# Side-chain substitutions in a minibinder against a PARP catalytic domain-containing protein

A surface built largely from loops poses a mixed chemical problem: a binder must cover exposed nonpolar side chains while accommodating backbone groups that would otherwise hydrogen-bond to water. The site considered here, on a PARP catalytic domain-containing protein from Percomorphaceae, adds aromatic rings and charged residues to that mixture. All structures and binding effects described below are predicted by computation, not measured.

Target sequence: MNQLYWAEDPFCLPDGVFQLGASDPVWGINYVMYHGTTWQNAQAILRTGFRPSADGMLGPGVYLSRDLNKASRYPIDCPESHRVVIKVVVNVGKVIAINYQGHPLQKSWHYWGYDTAWVPPNCGMVESGLEEDCVWDPRRIQILGTIHPRPVYPYYYNYPYGMYM

Starting sequence of the 86-residue minibinder: SAEWERLKGELRAFFREHVDRAEFRRELEEIKGKDDPAEEFFTTFAKYAAKHLDGDTPSRYPRILMERVAQSPSMKDFLDEIIALA

Co-folded model of the target and the binder:
């Protein structure tokens, strides 16, 4: 079984762009986010931009993760060697937290004036406890680049998660 | 509450001016039988309201309506209250 890892090359964030961990987003701010997909879908996204999913836990929209490690887990049914993570900047606009299953606005938040909905970590909606973000309008998303899985060579396997730095 | 009483007046005017009221009442009756009536209501109402909720977003309506849902004995009772406004 080949082992793979995910790491970004070091870079500075563009001016006015922030990293968003598990915290509540500040409305209207630009944040780095990540989208895990197949190599084939990534090529289409790079060529023509994101197309919103027709449905999902938070309804239609573009589903994004706040960190590379979480994004690299998707699509679940795609072998890790065939995955690509797209790194983006998102202007989140007006944001709502959807923090329980069956929330009345779970799939209608955009009609009520929100631009982004998110599922906080460990709120009982995602079995794994991971956060998730959904952006209604793909025009809020700017693609920065792609991240590809890297092989672990046998002589250097002792580098755990720190290699992502 | 005072917010709810004001919202009811706005909803009556909205339904009179912008909604096929018989069709809307039928849709609300169908929602009573859904697996998640609250989500269905907010999705359905948002489609009617989206063209006509102007000004500052997000709208204050979802917060006030969600508070009323929480105060209602059931979604059935809440939906009957809304049907009566329409």
């Amino acid at each position: 079984m080949n082992q793979l890892y995910w790491a970004e090359d070091p870079f500075c964030l563009p001016d006015g762009v922030f990293q968003l961990g598990a915290s509540d987003p500040v409305w209207g701010i630009n944040y780095v986010m990540y989208h895990g997909t197949t190599w084939q879908n990534a090529q289409a996204i790079l060529r023509t931009g994101f197309r919103p999913s027709a449905d999902g836990m938070l309804g239609p929209g573009v589903y994004l993760s706040r960190d590379l490690n979480k994004a690299s887990r998707y699509p679940i049914d795609c072998p890790e060697s065939h995955r690509v993570v797209i790194k983006v900047v998102v202007n989140v606009g007006k944001v709502i937290a959807i923090n329980y299953q069956g929330h009345p606005l779970q799939k209608s938040w955009h009609y009520w004036g929100y631009d982004t909905a998110w599922v906080p970590p460990n709120c009982g909606m995602v079995e794994s406890g991971l956060e998730e973000d959904c952006v209604w309008d793909p025009r809020r998303i700017q693609i920065l680049g792609t991240i590809h899985p890297r092989p672990v060579y046998p002589y250097y396997y002792n580098y755990p998660y720190g290699m992502y730095m | 509450s005072a917010e709810w009483e004001r919202l009811k007046g706005e909803l009556r005017a909205f339904f009179r001016e912008h909604v096929d009221r018989a069709e809307f009442r039928r849709e609300l009756e169908e929602i009573k039988g859904k697996d998640d009536p609250a989500e269905e209501f907010f999705t359905t109402f948002a489609k009617y309201a989206a063209k006509h909720l102007d000004g500052d977003t997000p709208s204050r309506y979802p917060r006030i309506l969600m508070e009323r849902v929480a105060q209602s004995p059931s979604m059935k009772d809440f939906l009957d209250e809304i049907i009566a406004l329409a």

Binder helices 3 and 4 face a target loop containing His103, Pro104 and Leu105, and a helical segment bearing Tyr111 and Trp112. Each step makes one substitution in the parent, meaning the best design so far.

## Ser59→Ile

Binder Ser59, in helix 4, rests against target Trp112, and their backbones share a hydrogen bond. With isoleucine here, predicted affinity decreases relative to the parent, which is retained. The variant cannot be placed reliably on the target, perhaps because a β-branched side chain fits poorly in this parent's geometry.

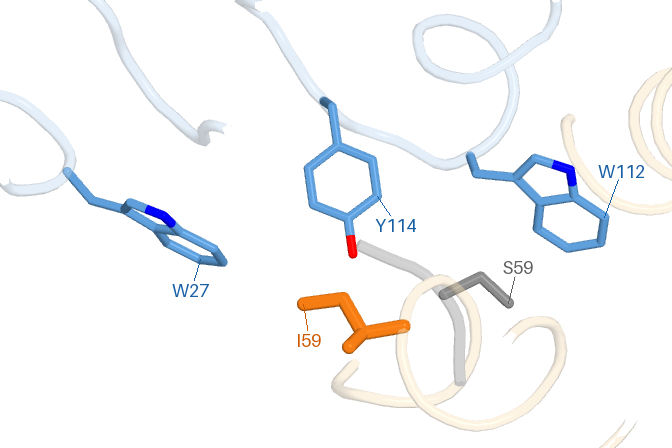
Ser59→Ile beside target Trp27, Trp112 and Tyr114, with the old side chain gray, the new one orange and the target residues blue. Dashes in these pictures mark polar contacts in a single prediction; some don't hold up in repeat predictions, and the text doesn't count them.

## Pro58→Arg

Binder Pro58, also in helix 4, contacts target Trp27, Lys94 and Tyr114. Modelled binding after substitution with arginine is about on par with that of the parent, so proline stays. Arginine hydrogen-bonds to the backbone of target Tyr111, and binder Ala38 meets target Pro104, but binder Ser59 loses its bond and packing with Trp112. These gains and losses may cancel.

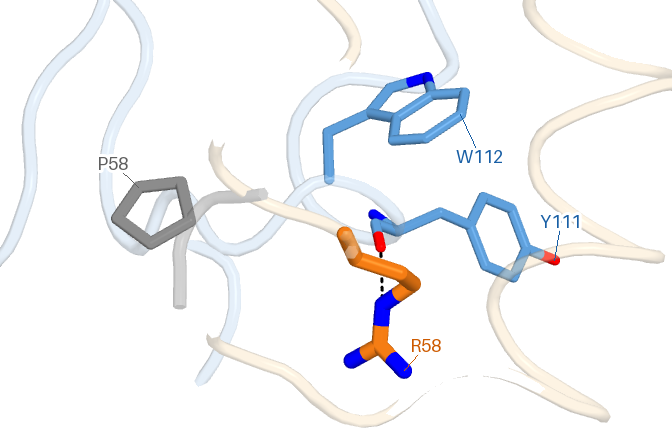
Pro58→Arg with target Tyr111 and Trp112, the parent superimposed on the variant's pose.

## Pro62→Ala

Binder Pro62 lies within helix 4, against target Leu105 and Trp112. In the alanine variant the predicted hold on the target is stronger, and this design becomes the parent.

Ala62 keeps only the Trp112 contact, but the interface shifts around it. Binder Phe42 gains a backbone hydrogen bond to Trp112, while binder Ala38 and Ala50 reach target Pro104 and Tyr111, respectively. Binder Pro58 leaves its former partners. Proline lacks the amide hydrogen needed for regular helical bonding, so alanine may let the helix settle more favorably.

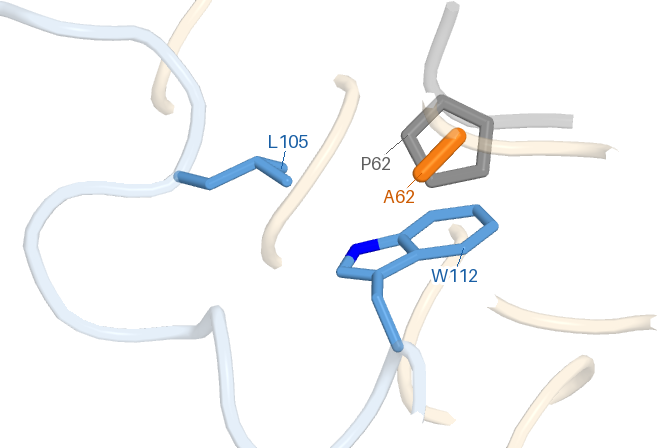
Pro62→Ala with target Leu105 and Trp112.

## Glu39→Arg

Binder Glu39, in helix 3, only grazes target His103, Pro104 and Lys107. Computed against the parent, arginine here is strongly negative for binding and is discarded. No dependable bound arrangement emerges. The long cationic side chain may crowd the loop or be repelled by Lys107.

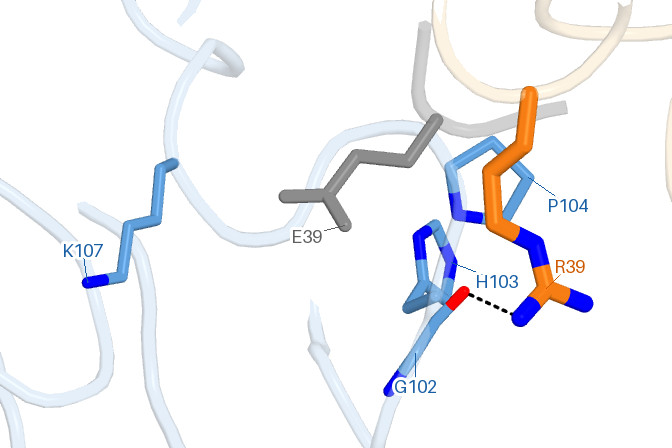
Glu39→Arg with target Gly102, His103, Pro104 and Lys107.

## Phe42→Leu

Binder Phe42, in helix 3, spans target Pro104, Leu105 and Trp112 and makes a backbone hydrogen bond to the tryptophan. Changing it to leucine leaves the predicted hold far looser, so phenylalanine remains. The variant's position on the target is uncertain. Leucine is also hydrophobic, which suggests that the ring's reach and flat face are needed to bridge the target's loop and helix.

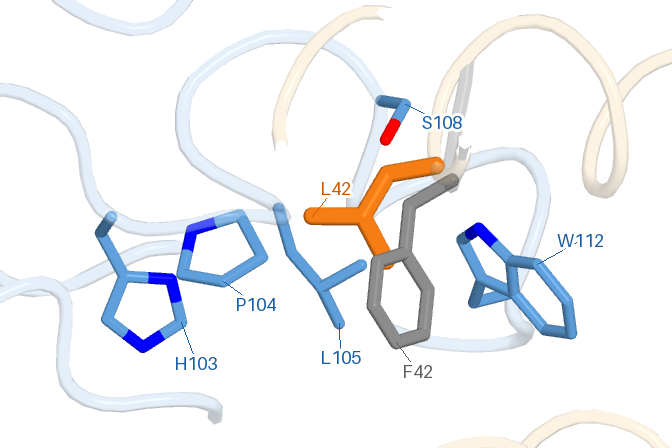
Phe42→Leu overlaid on the parent's pose, with target His103, Pro104, Leu105, Ser108 and Trp112.

## Ser59→Ile

In the current parent, binder Ser59 touches target Tyr114 and shares a backbone hydrogen bond with Trp112. Isoleucine appears to improve modelled binding and is carried forward. It preserves that bond while contacting target Lys94, Gly113 and Tyr114, plausibly burying more nonpolar surface.

The same substitution is unfavorable in the starting design, which differs from this parent only at binder position 62. Its value therefore depends on Pro62→Ala, which may reposition helix 4 enough to admit the branched side chain.

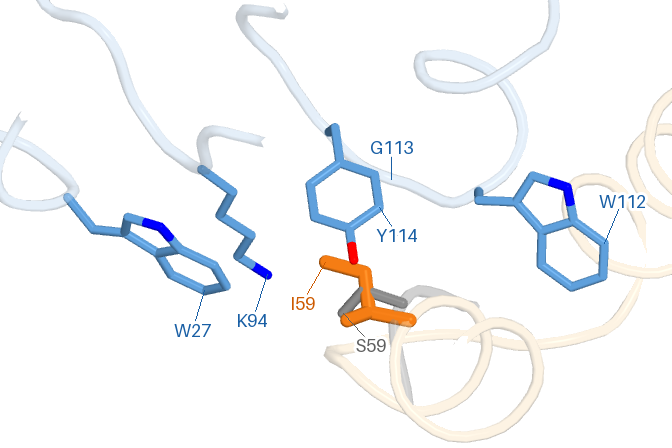
Ser59→Ile with target Trp27, Lys94, Trp112, Gly113 and Tyr114.

## Ala38→Tyr

Binder Ala38, in helix 3, sits against target Pro104. With tyrosine in its place, predicted affinity falls far below that of the parent, and alanine is kept. The variant yields no well-defined complex, possibly because a phenolic ring cannot fit where a methyl group approaches the loop.

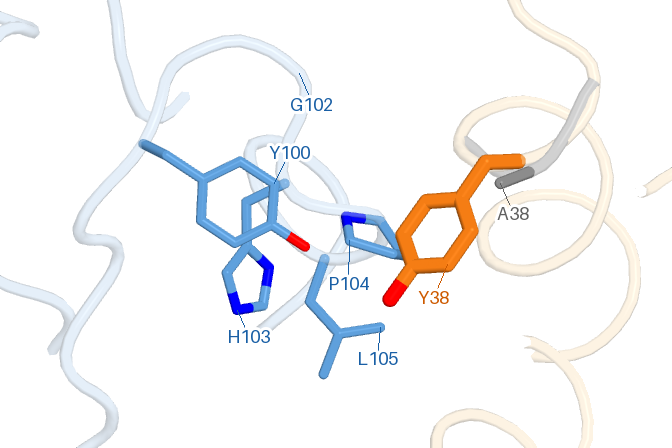
Ala38→Tyr overlaid on the parent's pose, with target Tyr100, Gly102, His103, Pro104 and Leu105.

## Ala50→Gly

Binder Ala50, further along helix 3, now makes only marginal contact with target Tyr111. Computed binding after substitution with glycine is worse than that of the parent, which stands. Glycine's contact is similarly faint, so the contacts do not explain the result. Its lower helix propensity may contribute.

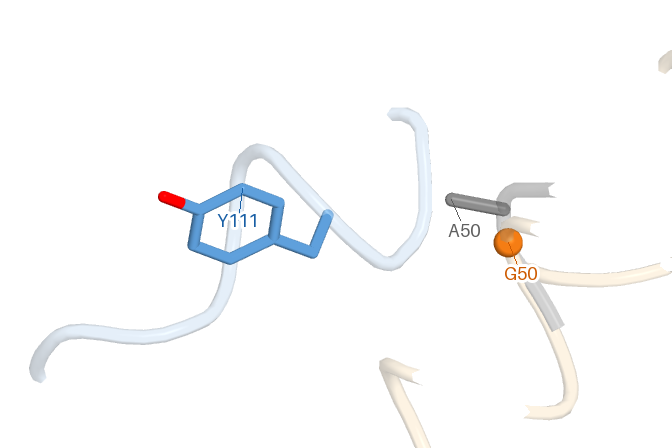
Ala50→Gly with target Tyr111.

## Glu39→Gln

Binder Glu39 lightly brushes target Pro104 and Lys107. In the glutamine variant the hold on the target is predicted to be stronger, making it the new parent. Gln39 lies against Pro104 and hydrogen-bonds to the backbone of target His103. Its amide can donate a hydrogen bond to a carbonyl, which glutamate cannot, and probably does so without the bulk and charge that arginine brings.

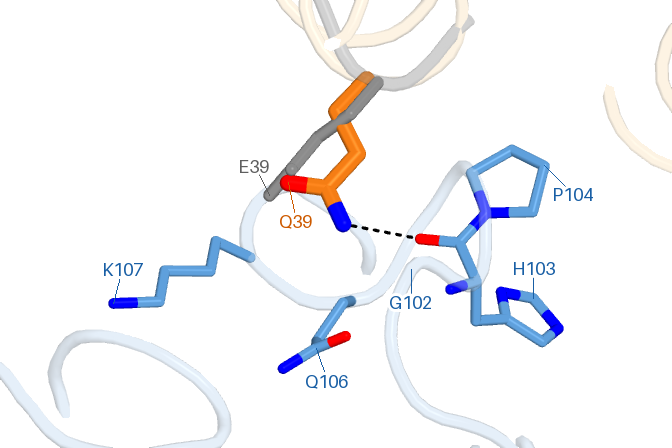
Glu39→Gln with target Gly102, His103, Pro104, Gln106 and Lys107.

## Met66→Gln

Binder Met66, in helix 4, covers target Pro104 and Leu105. Compared with the parent, the computed effect of glutamine on binding is strongly negative, and methionine stays. Gln66 retains Leu105 but loses Pro104. The two side chains are similar in length, so the likely cost is a polar amide replacing a thioether on a nonpolar patch.

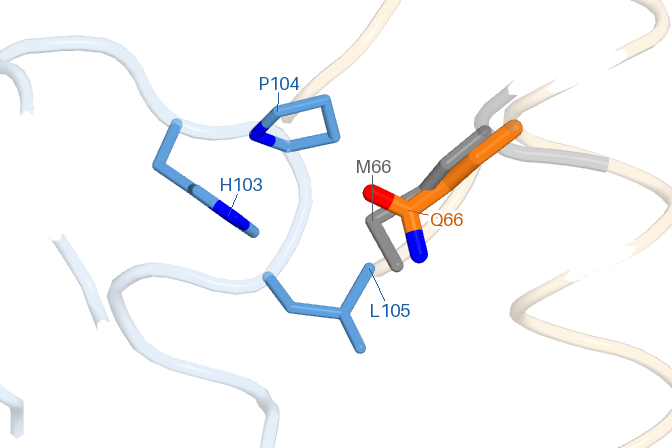
Met66→Gln with target His103, Pro104 and Leu105.

## Asp36→Asn

Asp36, in a binder loop, is just within reach of target Gly102. The change to asparagine leaves the modelled hold neither appreciably tighter nor looser, and it is not adopted. Asn36 hydrogen-bonds to the Gly102 backbone, but at the interface's edge this may merely replace a bond to water.

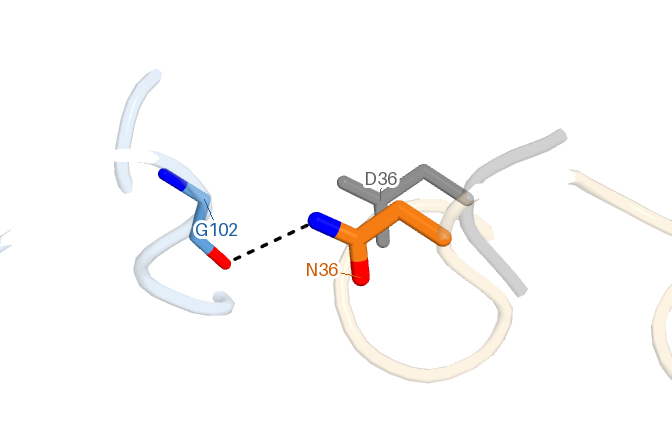
Asp36→Asn with target Gly102.

## Gln39→Ala

Binder Gln39 bonds to the backbone of target His103 and contacts Pro104. Alanine appears to impair predicted binding, so the parent keeps glutamine. Ala39 loses the hydrogen bond and scarcely reaches Pro104. This suggests that glutamine contributes through its own interactions, beyond simply removing glutamate's charge.

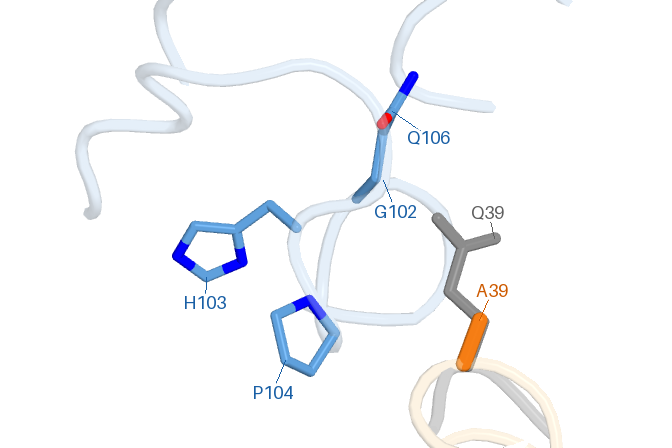
Gln39→Ala with target Gly102, His103, Pro104 and Gln106.

## Ala46→Gly

Binder Ala46, in helix 3, abuts target Tyr111 and Trp112. With glycine here, predicted affinity increases relative to the parent, and the substitution is kept.

Gly46 itself hardly contacts either residue. However, binder Lys47 and Ala50 now lie against Tyr111, and binder Tyr61 meets Trp112, although binder Ala38 leaves target Pro104. Removing the methyl group probably lets the target's rings nestle closer, outweighing glycine's usual cost in a helix.

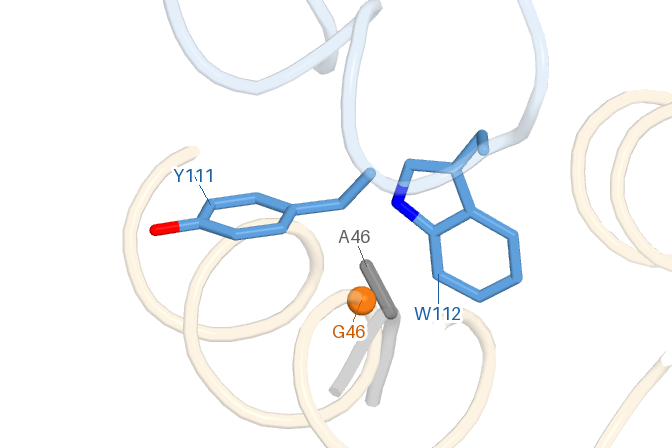
Ala46→Gly with target Tyr111 and Trp112.

## Pro58→Tyr

Binder Pro58 now rests on target Trp112. Expected binding after substitution with tyrosine is far worse than that of the parent, which is retained. No binding mode can be assigned with confidence. A rigid ring may crowd Trp112 where flexible arginine could turn aside, though the two substitutions are made in different parents.

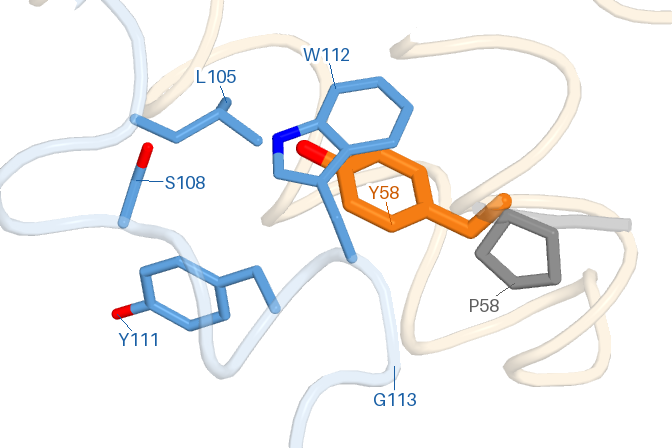
Pro58→Tyr overlaid on the parent's pose, with target Leu105, Ser108, Tyr111, Trp112 and Gly113.

## Lys47→Glu

Binder Lys47, in helix 3, lies alongside target Tyr111. In the glutamate variant the computed hold is essentially unchanged, and lysine stays. Glu47 keeps the packing and adds a hydrogen bond to Tyr111, whose benefit may be offset by the cost of desolvating a carboxylate.

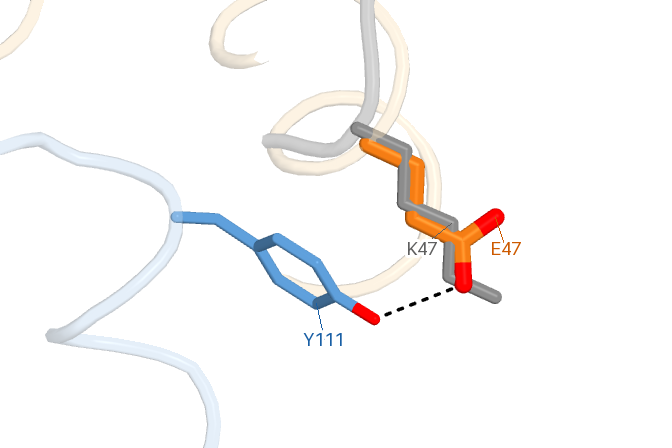
Lys47→Glu with target Tyr111.

## The design combining Glu39→Gln, Ala46→Gly, Ser59→Ile and Pro62→Ala

The best design of the series carries these four substitutions. Its predicted binding is far better than that of the starting design, and its interface is modelled with confidence.

Final sequence: SAEWERLKGELRAFFREHVDRAEFRRELEEIKGKDDPAQEFFTTFGKYAAKHLDGDTPIRYARILMERVAQSPSMKDFLDEIIALA

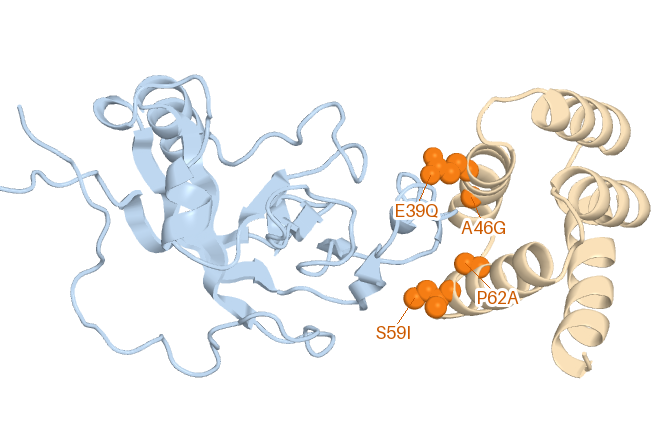
The whole final complex, with the target pale blue, the binder pale orange and side chains that differ from the start shown as orange spheres.

The predictions favor a binder that surrounds target Trp112 with nonpolar side chains, here Phe42, Phe45, Ala49, Pro58, Tyr61, Ala62 and Leu65. Target Pro104 and Leu105 are best covered by an aromatic ring at binder position 42 and a flexible hydrophobic chain at 66. Close approach to the target's rings appears to call for glycine at binder position 46, but alanine at 50 and 62. With Ala62 present, isoleucine at 59 extends the packing to target Trp27, Lys94, Gly113 and Tyr114 while keeping the backbone bond to Trp112.

Among polar groups, the predictions favor a neutral amide at binder position 39, which in the final model bonds to target Gln106 as well as the His103 backbone. Binder Asp56 forms a salt bridge with target Lys94, although no step tests it, and added hydrogen bonds from binder positions 36, 47 and 58 bring no clear gain. On the binder, the predictions argue against bulky rings at 38 and 58, arginine or alanine at 39, leucine at 42, glycine at 50 and a polar amide at 66.